The site on this SRPBCC family protein posed a problem of mixed chemistry: aliphatic and aromatic side chains from helices, strands and loops lay beside lysine, arginine and glutamate. A helical minibinder of 79 residues had to cover the greasy surface while accommodating the charges.

Target sequence: MTSYTSQPKEVDMPASAIYARISDFSKFEDLVAKLPEEVRSQLGEVKFTTDTIVIPHNMLGQITLRVSERVPDKRIALQAENAPVPMFMAINLEAKAPELTEVQTAIDVDIPAMLKPMIGPKIEPMLKQSVEKFGEMIANIVKI

Starting binder: DIIERILDRFEERQKKLEKKVDPNSKYAEIILLGLLIFGVIMHLIIIFGGPDLDEEDEEEILDEIDDFFDALEKALEKE

The predicted pose of the binder on its target:
């Protein structure tokens, strides 16, 4: 299992507030129903349960993200079940002070040793770049 | 680099949107959700398709990003 992580990003919020915004998928289902039709149509028919996000997309087919770990105020991790190799995405939180949290994102992949020489060099720069930008995205939107 | 351009477009549109959102708005949480879901979708496209993305794929993804943010900005103006 190889882990790719973002640089830590400082956010002027308690870890509990950030965790509450990103961890409750059943709340997300209710909120999507309230989105204006123009926005909702751009998301497609995304569906939520307590532990899953199901994303139908033309380029992706149907992708299911399933919670693999919840550690309150510290971590949420999801497995991408339709990935060609075991793949996990995570958001990690570390309280540095009561209203200061470090946010870091991670992508974990398990590329078979037989395939690593062929596909590892192709995807590693992409994963590093993607996880870094994912970290920047999360750190900025949780402040909204 | 195709991936860099896609990610930069998303970041650019997100930053512009953030300046338009009232932090005290009831819609802030809805906007966070929309951005979170759409951002996850975009990152999954990059991760699953990344080595094989070409310039036609890039143009389609950039249009999708622009369409999403245009819709969200339009919805905010109607508030």
């Amino acid at each position: 299992m190889t882990s790719y992580t973002s640089q830590p990003k400082e956010v002027d919020m308690p870890a509990s507030a950030i965790y509450a915004r990103i961890s409750d998928f059943s709340k997300f289902e209710d909120l999507v129903a309230k989105l204006p039709e123009e926005v909702r149509s751009q998301l497609g028919e995304v569906k939520f349960t307590t532990d899953t996000i199901v994303i139908p997309h033309n380029m992706l087919g149907q992708i299911t993200l399933r919670v693999s770990e919840r550690v309150p105020d510290k971590r949420i991790a999801l497995q991408a079940e339709n990935a060609p190799v075991p793949m996990f995405m995570a958001i990690n939180l570390e309280a540095k002070a009561p209203e200061l949290t470090e946010v870091q994102t991670a992508i974990d992949v398990d590329i078979p040793a037989m395939l690593k020489p062929m596909i590892g060099p192709k995807i590693e720069p992409m994963l590093k770049q993607s996880v870094e930008k994912f970290g920047e995205m999360i750190a900025n939107i949780v402040k909204i | 680099d195709i991936i860099e351009r896609i990610l930069d477009r998303f970041e650019e549109r997100q930053k512009k949107l953030e300046k338009k959102v009232d932090p005290n708005s009831k819609y802030a949480e809805i906007i966070l959700l929309g951005l979170l879901i759409f951002g996850v979708i975009m990152h999954l496209i990059i991760i699953f398709g990344g080595p094989d993305l070409d310039e036609e794929d890039e143009e389609e993804i950039l249009d999708e990003i622009d369409d999403f943010f245009d819709a969200l900005e339009k919805a905010l103006e109607k508030e």

All structures and binding outcomes were computed, not measured. Each round modified the incumbent, the best design so far, and replacements were carried forward only when they improved on it.

Round 1 introduced Leu35Arg/Phe38Ile/Ile45Glu, and the predicted consequence for complex formation was a large loss. In binder helix 2, Leu35 had touched target Ile141, Phe38 target Leu43, and Ile45 target His57, Met59 and Leu60. The variant could not be placed reliably. Putting charges against nonpolar surface was a plausible cause, but no single replacement could be blamed.

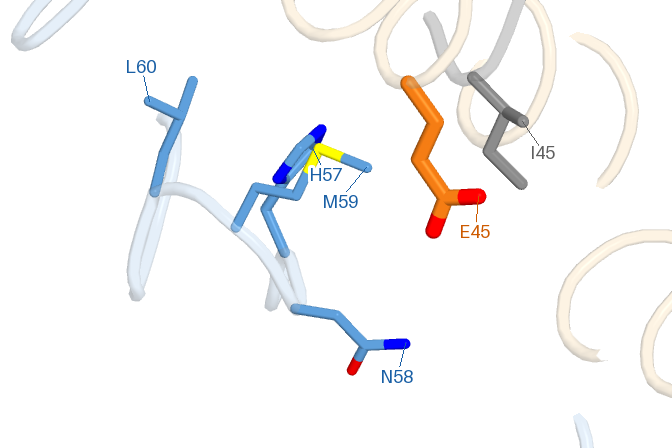
Ile45Glu near target His57, Met59 and Leu60, with the old side chain gray, the new one orange and target residues blue. These views use one predicted model apiece and draw its polar contacts as dashes; the discussion ignores those that don't recur across predictions.

In round 2, Leu32Gln tightened the modelled grip. Leu32, in helix 2, had rested against target Arg21, Ile141 and Val142. Glutamine kept Arg21 and Ile141, reached Ile144 and hydrogen-bonded to the backbone of Ile141 and Val142, which may have helped. This variant became the incumbent.

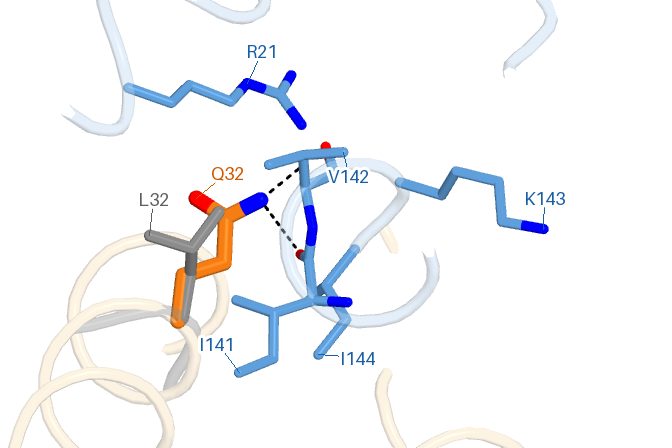
Leu32Gln beside target Arg21, Ile141, Val142 and Ile144.

Modelling suggested that, upon Ala71Ser in round 3, the binder retained its affinity. This helix 3 position still met target Glu38 and Val39, and the hydroxyl added a hydrogen bond to target Gln42, perhaps only replacing one to water.

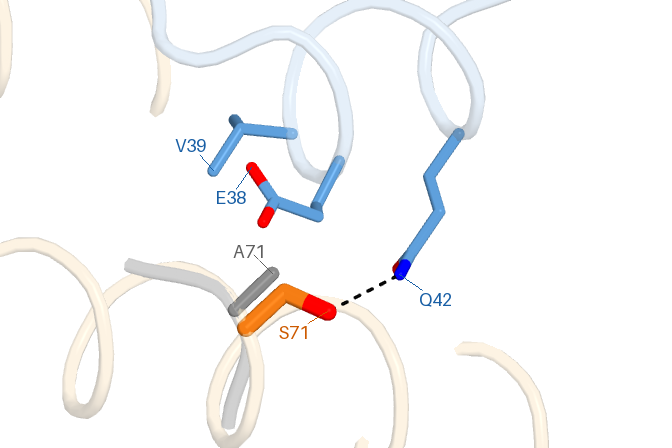
Ala71Ser with target Glu38, Val39 and Gln42.

With Gln32Phe present in round 4, the predicted hold strengthened. The backbone hydrogen bonds disappeared, but the ring lay against target Arg21, Phe28, Ile141 and Val142, and binder Glu29 gained a salt bridge to Arg21. Fuller nonpolar packing apparently outweighed the lost bonds. Phe32 passed into the incumbent.

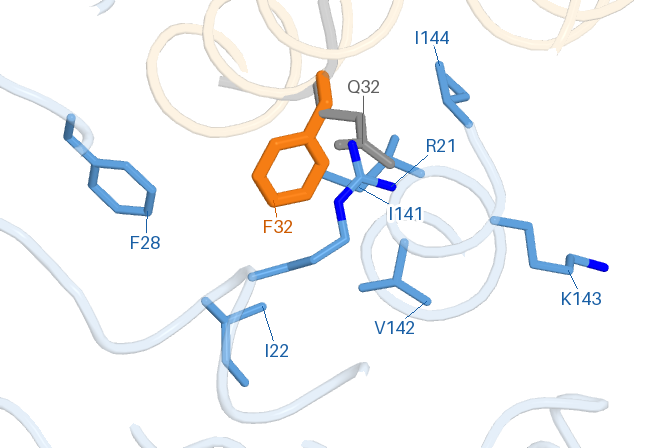
Gln32Phe among target Arg21, Phe28, Ile141 and Val142.

Round 5 tested Ile30Val, which made no real difference to predicted binding. The shorter helix 2 side chain kept target Leu35 and also met Lys34, so the missing carbon seemed dispensable.

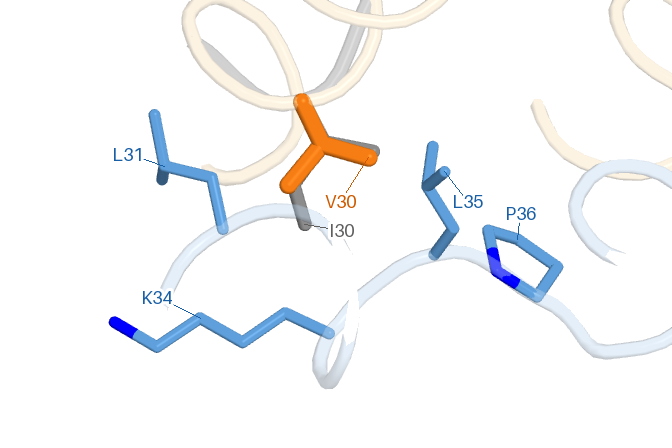
Ile30Val next to target Lys34 and Leu35.

The modelled grip of round 6's Glu18Ile variant neither tightened nor loosened. Glu18, in helix 1, had only grazed target Asn140, Ile141 and Ile144. Isoleucine settled against Asn140 and Ile144, possibly too peripheral a patch to matter.

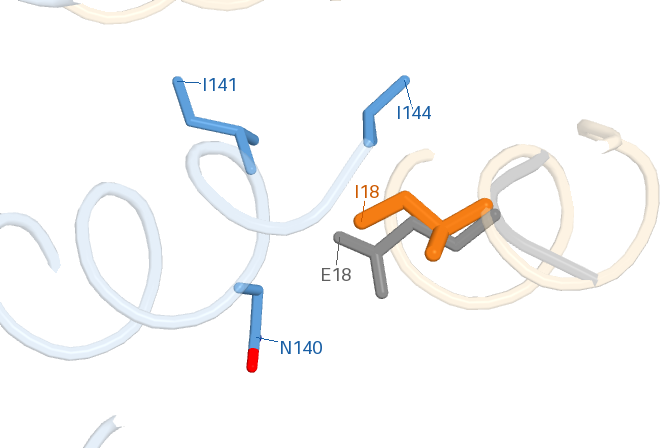
Glu18Ile near target Asn140, Ile141 and Ile144.

Upon Glu11Asp/Ile45Val/Phe48Leu in round 7, the binder kept about the same computed affinity. Asp11, in helix 1, preserved the salt bridge to target Lys133. In helix 2, Val45 lost target Met59 but kept His57 and Leu60, while Leu48 lost target Asn82 but kept Leu60, Ile63, Ala83 and Met87. Smaller nonpolar residues appeared tolerable, at least in this combination.

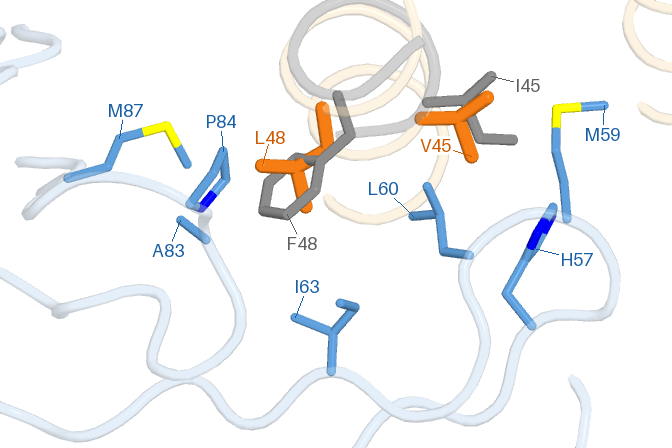
Phe48Leu and Ile45Val against target His57, Met59, Leu60, Ile63, Ala83 and Met87.

With Glu11Asp alone in round 8, the predicted hold stayed level. This time the salt bridge to target Lys133 was absent, while the like charge of target Glu136 remained close. That ion pair seemed to contribute little.

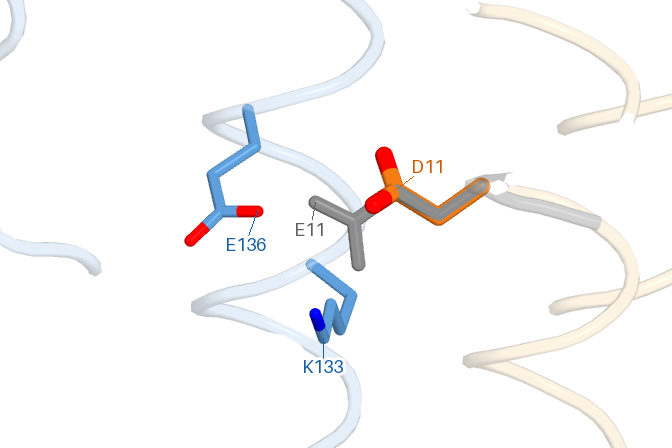
Glu11Asp near target Lys133 and Glu136.

Round 9 brought Glu29Asp, with neither gain nor loss in predicted binding. Both acids at this helix 2 position paired with target Arg21 and touched target Leu31, so the shorter one apparently sufficed.

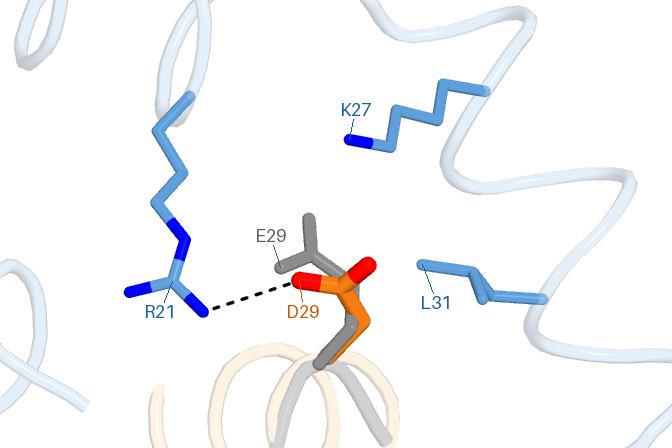
Glu29Asp with target Arg21, Lys27 and Leu31.

In round 10, Phe32His loosened the modelled grip sharply. Histidine hydrogen-bonded to the backbone of target Arg21 and Ile141 but lost Phe28 and Val142, and binder Glu29 lost its salt bridge. Neither a ring nor backbone bonding was therefore sufficient. Since polar glutamine had beaten leucine, exact fit probably mattered as well as polarity.

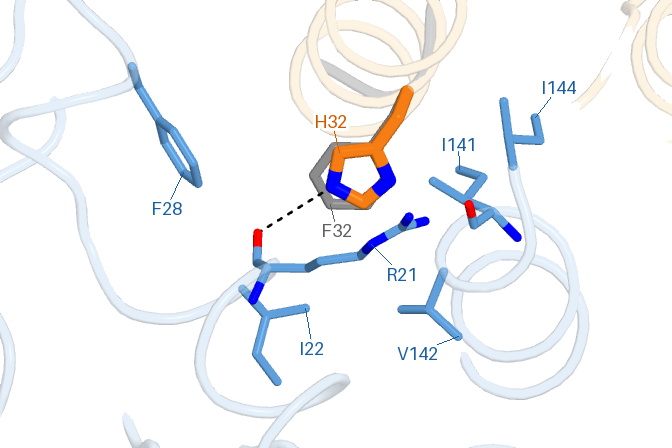
Phe32His among target Arg21, Phe28, Ile141 and Val142.

Modelling indicated that Glu18Leu, in round 11, left affinity essentially unchanged. Like isoleucine, leucine turned a glancing approach into contact with target Asn140 and Ile144, again without evident benefit.

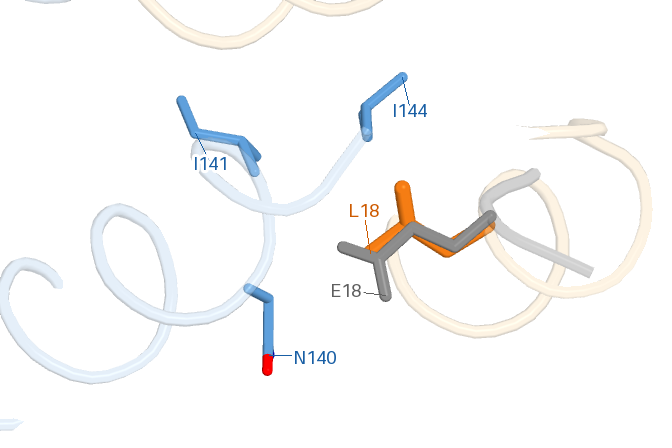
Glu18Leu beside target Asn140, Ile141 and Ile144.

With Asp8Asn/Leu33Ala/Val40Leu in round 12, the predicted hold tightened. Position 8, in helix 1, only skimmed target Lys133 before and after. In helix 2, Ala33 gave up target Phe28 and Val32 but kept Leu31, while Leu40 exchanged target Phe134 for the strand residues Ile55, Leu65 and Met89. Longer reach toward the strands was a possible explanation, although no replacement was tested alone. All three joined the incumbent.

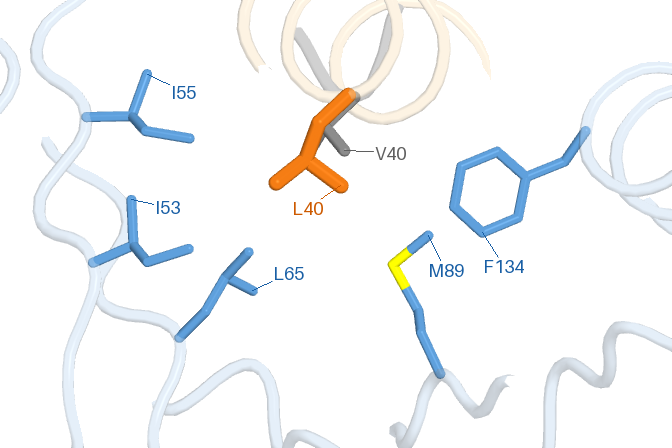
Val40Leu with target Ile55, Leu65, Met89 and Phe134.

Round 13 tried Gly49Leu, and predicted complex formation was about the same. Glycine, in helix 2, had lacked a consistent partner. Leucine reached target Met59 and Leu60, but binder Leu44 lost Leu60, perhaps cancelling any benefit.

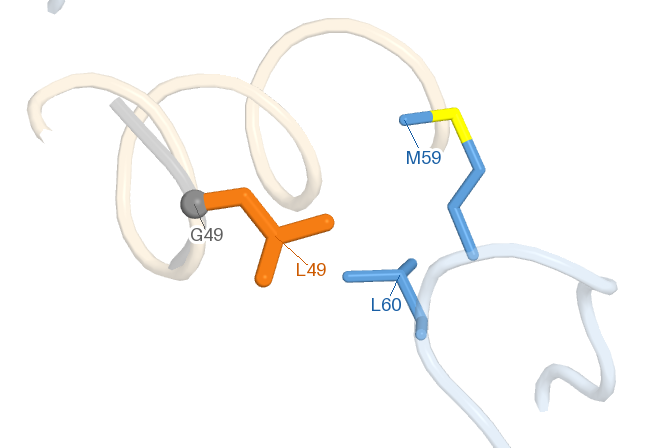
Gly49Leu near target Met59 and Leu60.

The modelled grip of round 14's His43Asp variant was far looser. His43, in helix 2, had lain against target Ser130 and Phe134 and hydrogen-bonded to the Phe134 backbone. Aspartate kept only Ser130, and probably also paid to shed water from its charge.

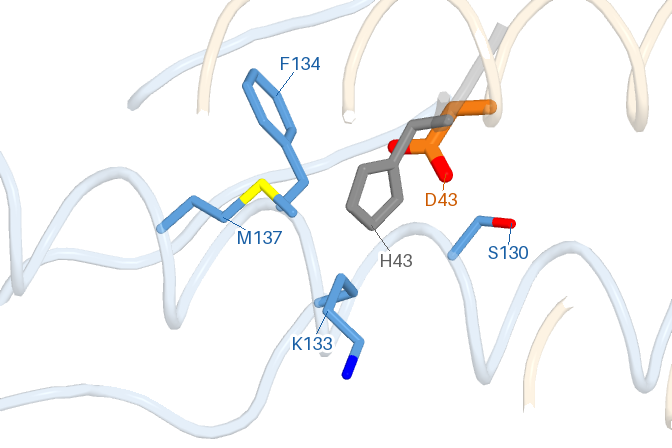
His43Asp beside target Ser130, Lys133, Phe134 and Met137.

Upon His43Val in round 15, the binder lost computed affinity. Valine touched target Phe134 but lacked Ser130 and the hydrogen bond. Since an uncharged residue also fell short, histidine's combination of packing and hydrogen bonding seemed to be what counted.

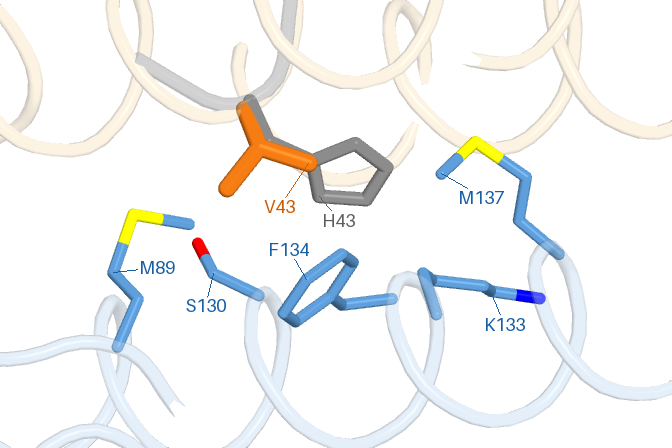
His43Val with target Met89, Ser130 and Phe134.

With Ile41Phe in round 16, the predicted hold weakened. Ile41, in helix 2, had met target Ile55 and His57. The ring kept Ile55 but traded His57 for target Leu43 and Val46, and binder Leu40 lost Ile55. Its bulk may have disturbed the neighbouring packing.

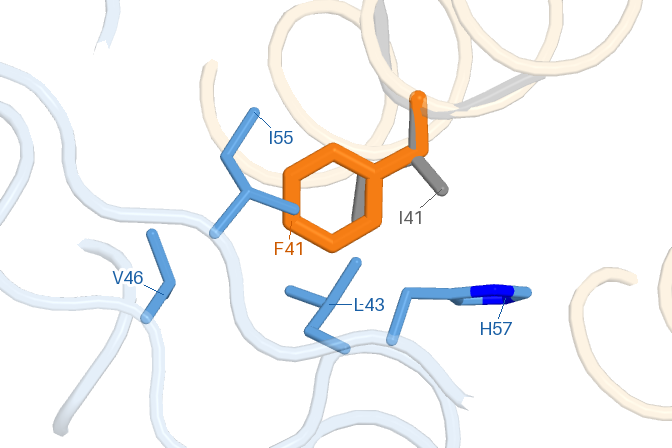
Ile41Phe among target Leu43, Val46, Ile55 and His57.

Round 17 repeated Glu18Ile on the newer incumbent, with no appreciable consequence for predicted binding. Isoleucine again made fuller contact with target Asn140 and Ile144 than glutamate had, reinforcing the impression of an indifferent edge position.

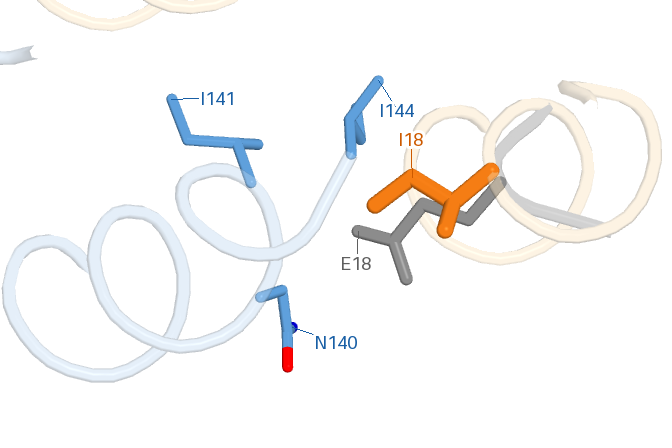
Glu18Ile against target Asn140, Ile141 and Ile144.

In round 18, Ile46Val left the modelled grip much as it was. Either branched side chain at this helix 2 position reached target Met126. Binder Ile47 shifted from target Leu127 to Ser130 without apparent cost.

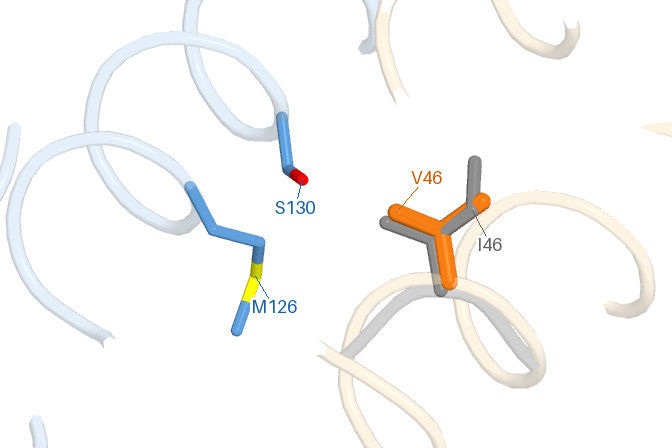
Ile46Val near target Met126 and Ser130.

The best design overall was the round 12 incumbent, which differed from the start by Asp8Asn/Leu32Phe/Leu33Ala/Val40Leu. It was predicted to bind far better, with a confidently modelled interface.

Final binder: DIIERILNRFEERQKKLEKKVDPNSKYAEIIFAGLLIFGLIMHLIIIFGGPDLDEEDEEEILDEIDDFFDALEKALEKE

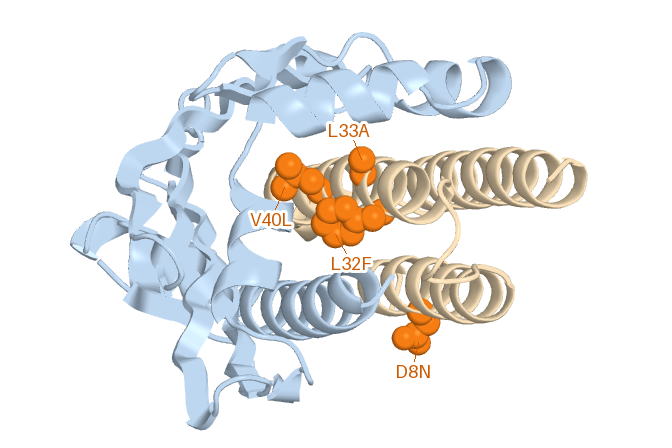
The whole final complex, with the target pale blue, the binder pale orange and side chains that differ from the start as orange spheres.

The predictions favored a largely nonpolar helix 2 as the core of the interface, flanked by helix 1 along target Lys133 and Met137 and helix 3 along target Val39 and Leu43. Binder position 32 did best with phenylalanine against target Arg21, Ile141 and Val142. Position 43 preferred histidine, which offered both packing and a backbone hydrogen bond at target Phe134. Position 41 preferred isoleucine to a larger ring, and leucine at 40, reaching target Ile55, Leu65 and Met89, was supported only as part of a combination. Positions 45 and 48 accepted smaller nonpolar residues together.

Extra contacts at binder positions 18, 49 and 71 brought no predicted gain, and shortening 11, 29, 30 or 46 brought no clear penalty. The predictions argued against histidine at 32, aspartate or valine at 43 and phenylalanine at 41 and, less certainly, against charges at the nonpolar positions 35 and 45.